# Shaping a nanobody against Ndas_5102

The target was Ndas_5102, a bacterial protein of the UPF0336 family. Its binding site combined helices rich in hydrophobic side chains with neighbouring strands and several charged residues.

Target sequence: MAINPDYLGREYPAPEAYEVTRGKIREFAEAVNDPNPVYTDQASARAAGHPDVVAPPTFPVILGMAGSAQAIADPDLGLDFSRVVHGDQSFRYSRPLHAGDVLSSVTRITAIRALGGNELITLETAAHDADGEHVVTATMMLVARGGEA

The binder was a 124-residue nanobody, with the binding loops CDR1, CDR2 and CDR3.

Starting sequence: QVQLVESGGGLVQAGGSLRLSCAASGFTFSSYSMAWFRRAPGKEREFVAAIAAFVDITFYTDSVKGRFTISRDHAKNTVSLQMNSLRPEDTAVYYCAAKFLFFGMFNEEYLEYWGQGTRVTVSA

In silico complex, binder last:
Amino acid sequence: MAINPDYLGREYPAPEAYEVTRGKIREFAEAVNDPNPVYTDQASARAAGHPDVVAPPTFPVILGMAGSAQAIADPDLGLDFSRVVHGDQSFRYSRPLHAGDVLSSVTRITAIRALGGNELITLETAAHDADGEHVVTATMMLVARGGEA
Amino acid sequence: QVQLVESGGGLVQAGGSLRLSCAASGFTFSSYSMAWFRRAPGKEREFVAAIAAFVDITFYTDSVKGRFTISRDHAKNTVSLQMNSLRPEDTAVYYCAAKFLFFGMFNEEYLEYWGQGTRVTVSA
């Protein structure tokens, strides 16, 4: 089924702010097997110029995934998620994430494209701190395989 | 050594309910997406339901929406599939599977770990 192109630019605000915690940062760092002490040891993080332990660079994948779930659940898009594969992600930071950050995020459809029998949707999830300052934008592609020719 | 052990399968009449459980060990449970797949006689294994790593957002194939509920218990390292209003076409071997993070959690070829399966038979 073809994705309705009229939904380019549609937004999905996260229903709740996301608090970045030391515990979640440690879990993520362990899971990606990155032993950098700035993720777990406050003294090391402060010596590196951070106010607290810092999240690994790919940590915002959590926010991007939550945003993709909102888009996949949107009946107006008409996605057959049984054919959906999450594609590559990228991240654009204004500053690093640290423990204690509370993020408000909005996911937006920035591209809808047909390529080789697949449909590609690009999602951008922009996260702002409690002061309204941009922290990071996560970009994720969804590939709906075997869509329209 | 990662282990996924399913339980709760059995014989049930149409309209009945079953609850499947999958006990997971050998990895950081919260960092893995967990999924249920099923294989009906003579068919390929297909996606049923998933619960995403870290955020616990759930997904269901269309044929089970409103009837099946996936959930997980982080304290017990278990994922469950509550199956209500069962139909004969739900008859299958049900498999628990796991994938680090999110990529490919709906797609059999990307799942990293699999249980041995538990049989569900729904009689007319």

Nothing was measured experimentally; all structures and binding effects were computational predictions. A script chose the mutations and applied them to the parent, the best design so far. Numbering is sequential along each chain rather than following an antibody scheme. Mutated positions always belong to the binder, and the residues they touch to the target.

## CDR2 and its neighbouring loops

The first variant combined F to L at position 54, F to K at 100 and F to W at 103. F54 had rested against target K24, F28 and I62, F100 against A31, and F103 against H86. Compared with the starting design, it ranked higher for predicted binding and became the parent.

L54 touched E27 and F28 and made a backbone hydrogen bond to K24. K100 hydrogen-bonded to the A31 backbone, W103 moved to V61, and binder E109 lost its salt bridge to target R145. No single mutation could be credited from this result alone.

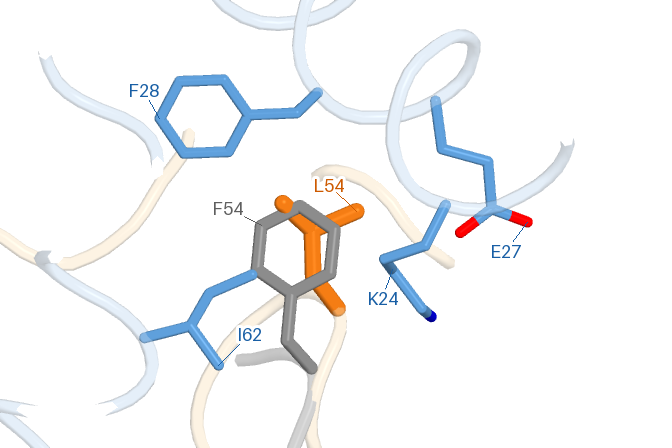
F to L at position 54 beside target K24, E27, F28 and I62, with the old side chain gray, the new one orange and target residues blue. Only one of the repeated predictions is pictured each time, with dashes for its possible hydrogen bonds; the text goes by what most predictions agree on, which may be fewer bonds.

Next came L to F at position 54 alone, replacing the leucine that lay against E27 and F28. According to the model, this probably impaired recognition, so leucine stayed. The ring also packed against K24 and I62, suggesting that fit mattered more here than touching more of the target.

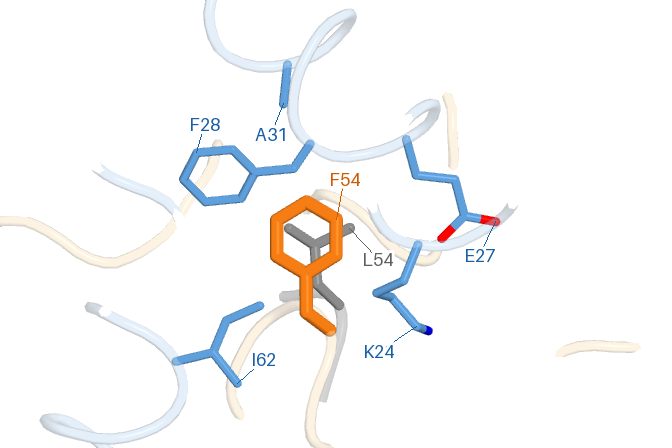
L to F at position 54, with target K24, E27, F28, A31 and I62.

Another variant made L to W at position 54, I to W at 57, F to Y at 59 and K to Y at 100. L54 had touched E27 and F28, I57 A66, and K100 A31, while F59 covered M65, A69, I72 and F81. Its affinity was estimated to be far below the parent's, and it was dropped. No reliable binding arrangement emerged, perhaps because the larger side chains crowded the interface.

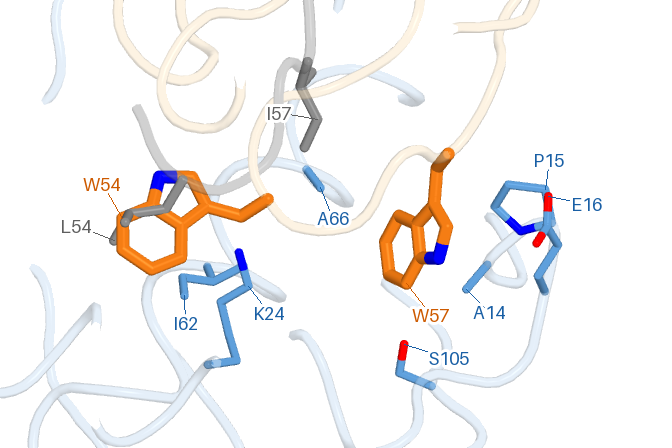
L to W at position 54 and I to W at 57, with target residues including K24, I62 and A66.

S to H at position 30 was paired with I to V at 57. S30 had only grazed target E27, and I57 sat on A66. Modelled affinity seemed higher than the parent's, and both mutations were kept. H30 lay against E27, and V57 reached A69 as well as A66. Binder M105 gained contact with target M65, F81 and H86, while binder F106 left H86. Either mutation might have improved the seating.

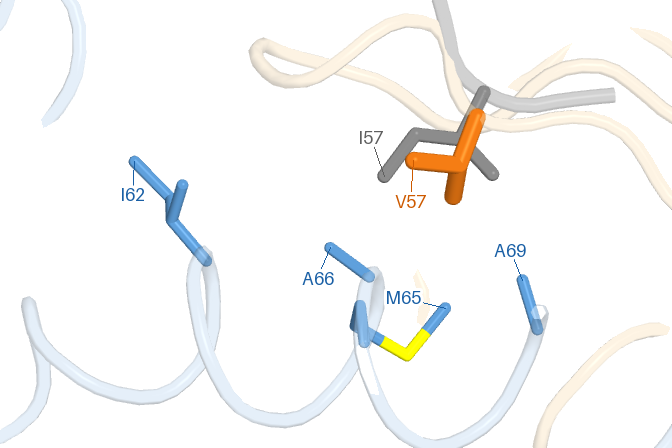
I to V at position 57, with target I62, M65, A66 and A69.

## CDR3 and the target's strands

F to I at position 59 came with L to W at 101, W to Y at 103 and N to D at 107. F59 had covered the patch around I72, L101 touched A31, W103 met V61 and Q89, and N107 skimmed V84, V85 and R145. Against the parent, this variant ranked far lower for predicted binding and was discarded. It could not be placed confidently on the target, so contacts offered no explanation.

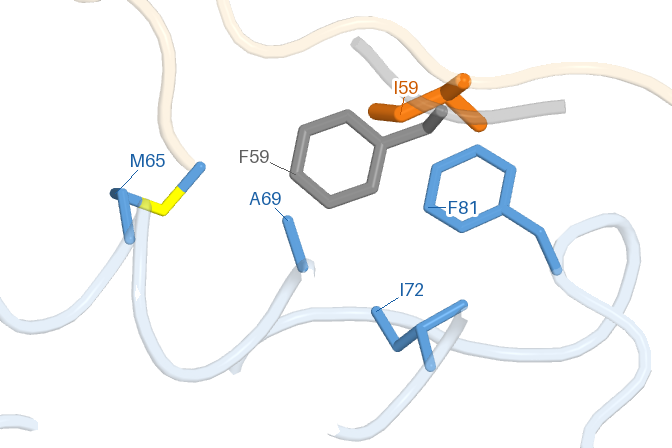
F to I at position 59, with target M65, A69, I72 and F81.

The next variant carried W to F at position 103, G to D at 104, M to I at 105 and N to Q at 107. W103 had touched V61 and Q89, and M105 had touched M65, F81 and H86; G104 and N107 only brushed the target. The model indicated that recognition probably improved, and this became the parent.

F103 nestled among V61, M65, H86, Q89 and M140. D104 touched V85 and hydrogen-bonded to the H86 backbone, while Q107 bonded to the backbones of S82 and V84. These gains plausibly outweighed I105's lack of steady contact and the loss of binder K100's hydrogen bond.

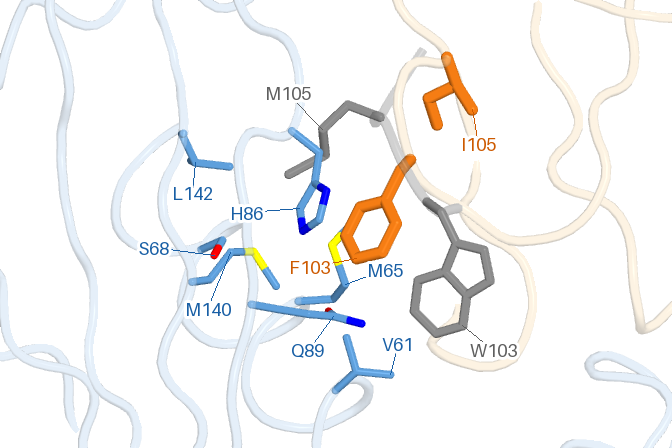
W to F at position 103 and M to I at 105, with target residues including V61, M65, H86, Q89 and M140.

## Around the target's E27 helix

H to S at position 30, L to F at 54 and Q to N at 107 were tried together. H30 had engaged E27 and E30, L54 the same helix, and Q107 the S82 and V84 backbones. Estimated affinity fell far below that of the parent, which was retained. S30 hydrogen-bonded to E27 but lost E30, F54 restored a ring already disfavored, and N107 merely grazed R145. Asparagine, one carbon shorter than glutamine, probably could not reach the backbone.

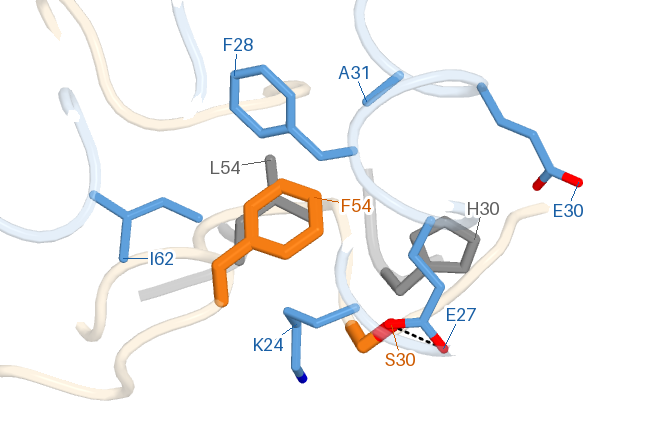
L to F at position 54 and H to S at 30, with target K24, E27, F28, E30, A31 and I62.

K to Y at position 100 replaced a side chain resting on A31. Computed affinity appeared far lower than the parent's, so lysine stayed. Y100 contacted E27, F28 and A31 and hydrogen-bonded to E27, but the binder shifted and its H30 lost both E27 and E30. Accommodating the tyrosine apparently disrupted a better arrangement.

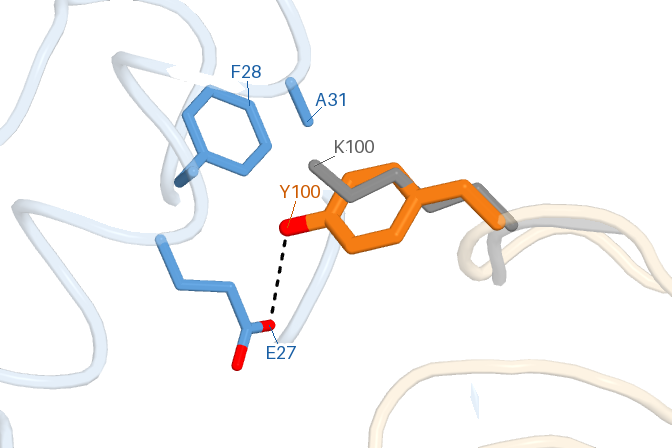
K to Y at position 100, with the old binder overlaid on the new pose beside target E27, F28 and A31.

## The binder's hydrophobic side chains

F to Y at both positions 102 and 103 added hydroxyls to rings that touched V61 and M65, with F103 also reaching H86, Q89 and M140. Set against the parent, the variant ranked lower for predicted binding and was dropped. Y102 kept its contacts, while Y103 hydrogen-bonded to Q89 but lost M65 and M140. Polar groups may have suited this greasy surface poorly.

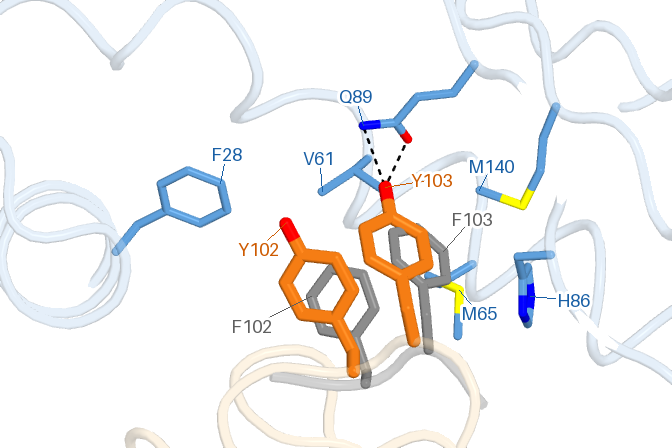
F to Y at positions 102 and 103, with target F28, V61, M65, H86, Q89 and M140.

F to Y at position 106 altered a ring leaning on target F81. By the model's account, recognition was probably unchanged, and the parent stayed. Y106 still touched F81, and its hydroxyl apparently found no partner.

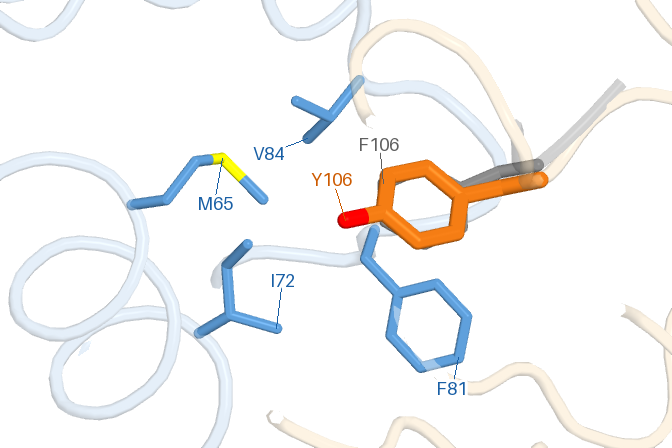
F to Y at position 106, with target M65, I72, F81 and V84.

H to R at position 30 accompanied F to W at both 59 and 102. H30 had engaged E27 and E30; F59 had touched A69, I72 and F81; and F102 had touched V61 and M65. Affinity was estimated to be far lower than the parent's, and none was kept. R30 lost E30, W59 touched only M65, and W102 added F28. Binder V55 and V57 also lost contacts, suggesting that the larger rings unseated CDR2.

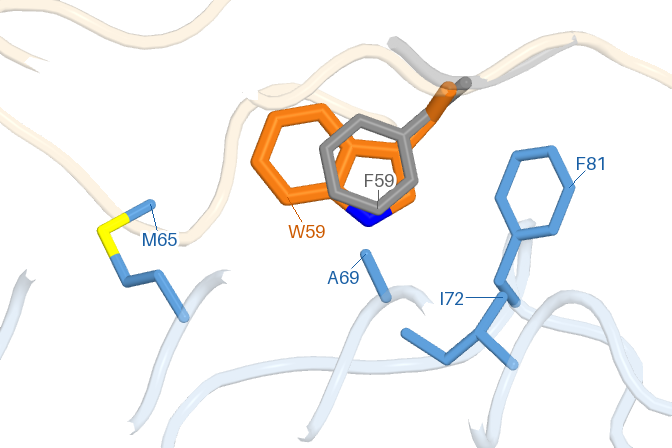
F to W at position 59, with target M65, A69, I72 and F81.

Another variant combined H to Y at position 30, V to Y at 57, F to Y at 103 and F to W at 106. The old residues had met, respectively, E27 and E30, A66 and A69, the pocket around M140, and F81. Predicted affinity seemed far below the parent's, and the set was rejected. Y30 kept the E30 hydrogen bond and W106 spread onto S82, V84 and H86, but Y57 lost A69 and Y103 again lost both methionines. Those hydrophobic losses may have dominated.

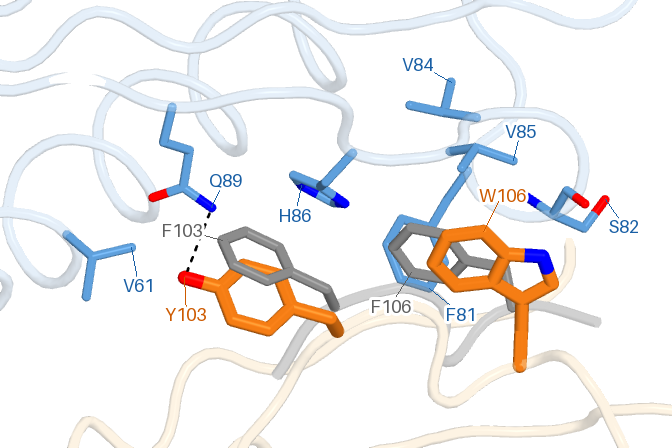
F to Y at position 103 and F to W at 106, with target residues including V61, F81, V84, H86 and Q89.

L to I at position 101 reshaped a side chain lying against A31 and V32. It ranked below the parent for predicted binding, so leucine remained. I101 hardly reached either residue, probably because isoleucine branches closer to its backbone.

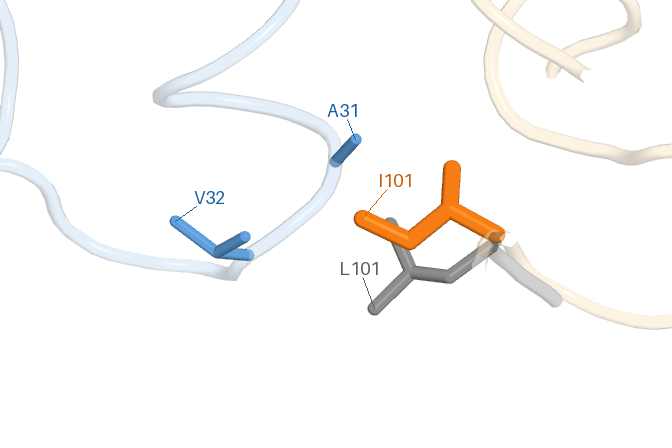
L to I at position 101, with target A31 and V32.

## Target F81 and the surrounding surface

F to S at position 106 removed the ring that touched F81. According to the model, this probably enhanced recognition, and serine was carried forward. S106 touched F81 and S82 and hydrogen-bonded to the backbones of F81 and V84. Its short side chain likely placed a hydroxyl where tyrosine's could not. This apparently outweighed lost packing by binder H30 and V55, and the approach of binder D62 to the similarly charged target D80.

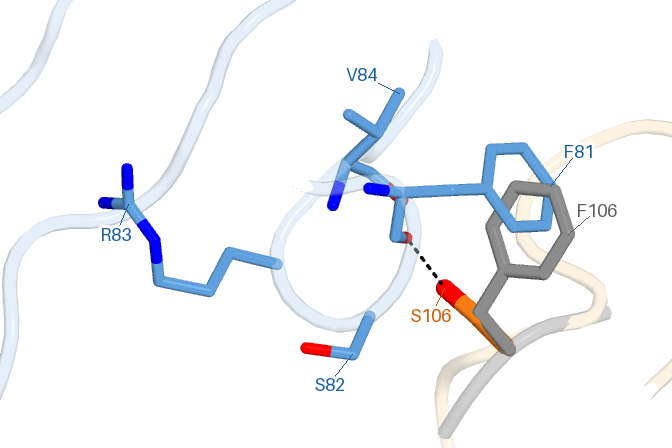
F to S at position 106, with target F81, S82, R83 and V84.

L to S at position 54 replaced a leucine now touching E27, F28 and A31. Estimated affinity was far below the parent's, and leucine was kept. The model found no dependable pose. Taken with the phenylalanine result, this suggested a need for a medium-sized hydrophobic side chain.

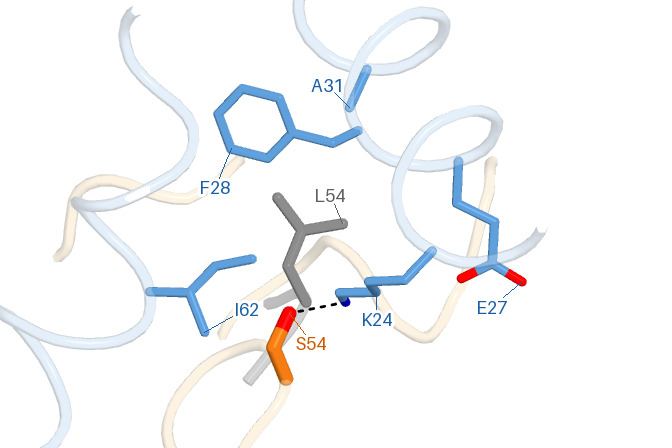
L to S at position 54, with target K24, E27, F28, A31 and I62.

V to P at position 57 came with F to M at 59, S to R at 106 and Y to R at 110. V57 and F59 had covered the patch around A69, S106 had bonded to the target backbone, and Y110 had grazed R145. Modelled affinity appeared far lower than that of the parent, which stayed. P57 and M59 made no lasting contact, R106 touched F81 without the hydrogen bonds, and R110 only skimmed V85. Lost packing and lost bonds probably both contributed.

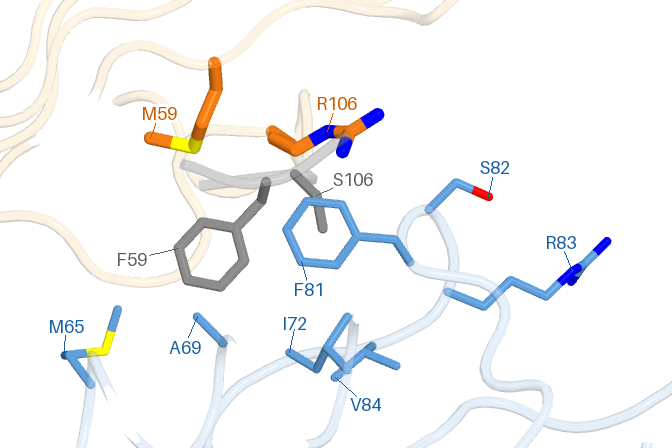
S to R at position 106 and F to M at 59, with target residues including M65, A69, I72, F81 and V84.

V to Y at position 57 was paired with F to E at 103. V57 had touched A66 and A69, and F103 had filled the pocket lined by V61, M65 and M140. Compared with the parent, the variant ranked lower for predicted binding and was set aside. Y57 traded A69 for M65, while E103 only brushed H86 and Q89. A charge probably suited that pocket poorly, although its effect was not isolated.

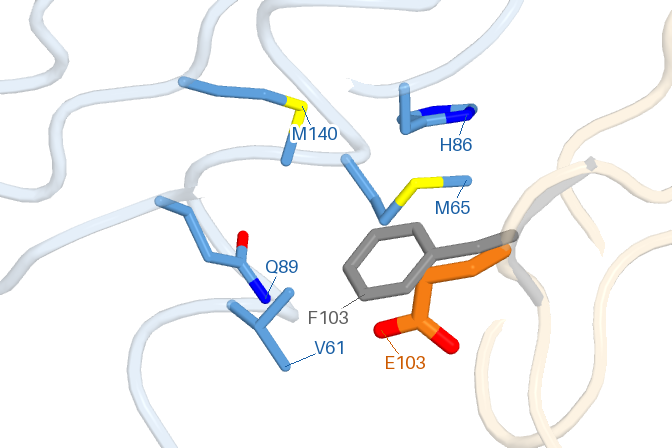
F to E at position 103, with target V61, M65, H86, Q89 and M140.

## The whole interface

The best design was the variant that introduced F to S at position 106, and its predicted binding ranked far above the start. It differed from the starting nanobody by H30, L54, V57, K100, D104, I105, S106 and Q107, with position 103 back to phenylalanine. Its interface was modelled with confidence.

Final sequence: QVQLVESGGGLVQAGGSLRLSCAASGFTFHSYSMAWFRRAPGKEREFVAAIAALVDVTFYTDSVKGRFTISRDHAKNTVSLQMNSLRPEDTAVYYCAAKKLFFDISQEEYLEYWGQGTRVTVSA

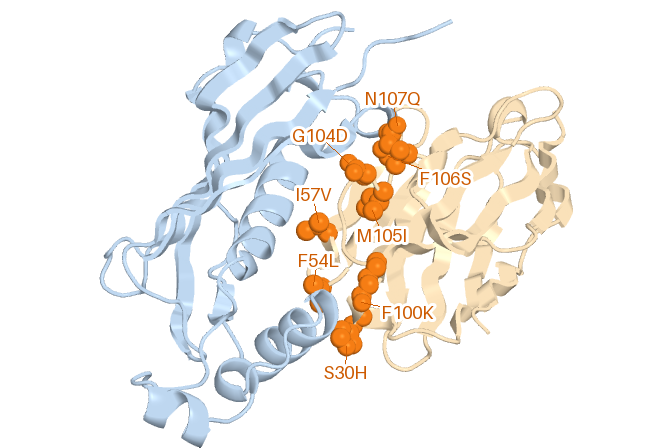
The final complex, with the target pale blue, the binder pale orange and side chains that differ from the start as orange spheres.

The predictions favored closely fitted hydrophobic side chains on the binder: leucine at 54 against target F28, leucine at 101 against A31 and V32, and valine at 57 against A66 and A69. Phenylalanines at 59, 102 and 103 covered the surface around target M65. Polar residues completed the interface, with binder D104, S106 and Q107 hydrogen-bonding to the target backbone between F81 and H86, H30 bonding to target E30, and E109 pairing with target R145.

Single mutations supported L54, K100, L101 and S106 most directly; the other preferences rested on combined changes or contacts alone. The predictions argued against phenylalanine or serine at 54, tyrosine at 100 and isoleucine at 101. More tentatively, they disfavored bulky rings at 57, replacing F59 or F102, polar groups at 103 and shortening Q107.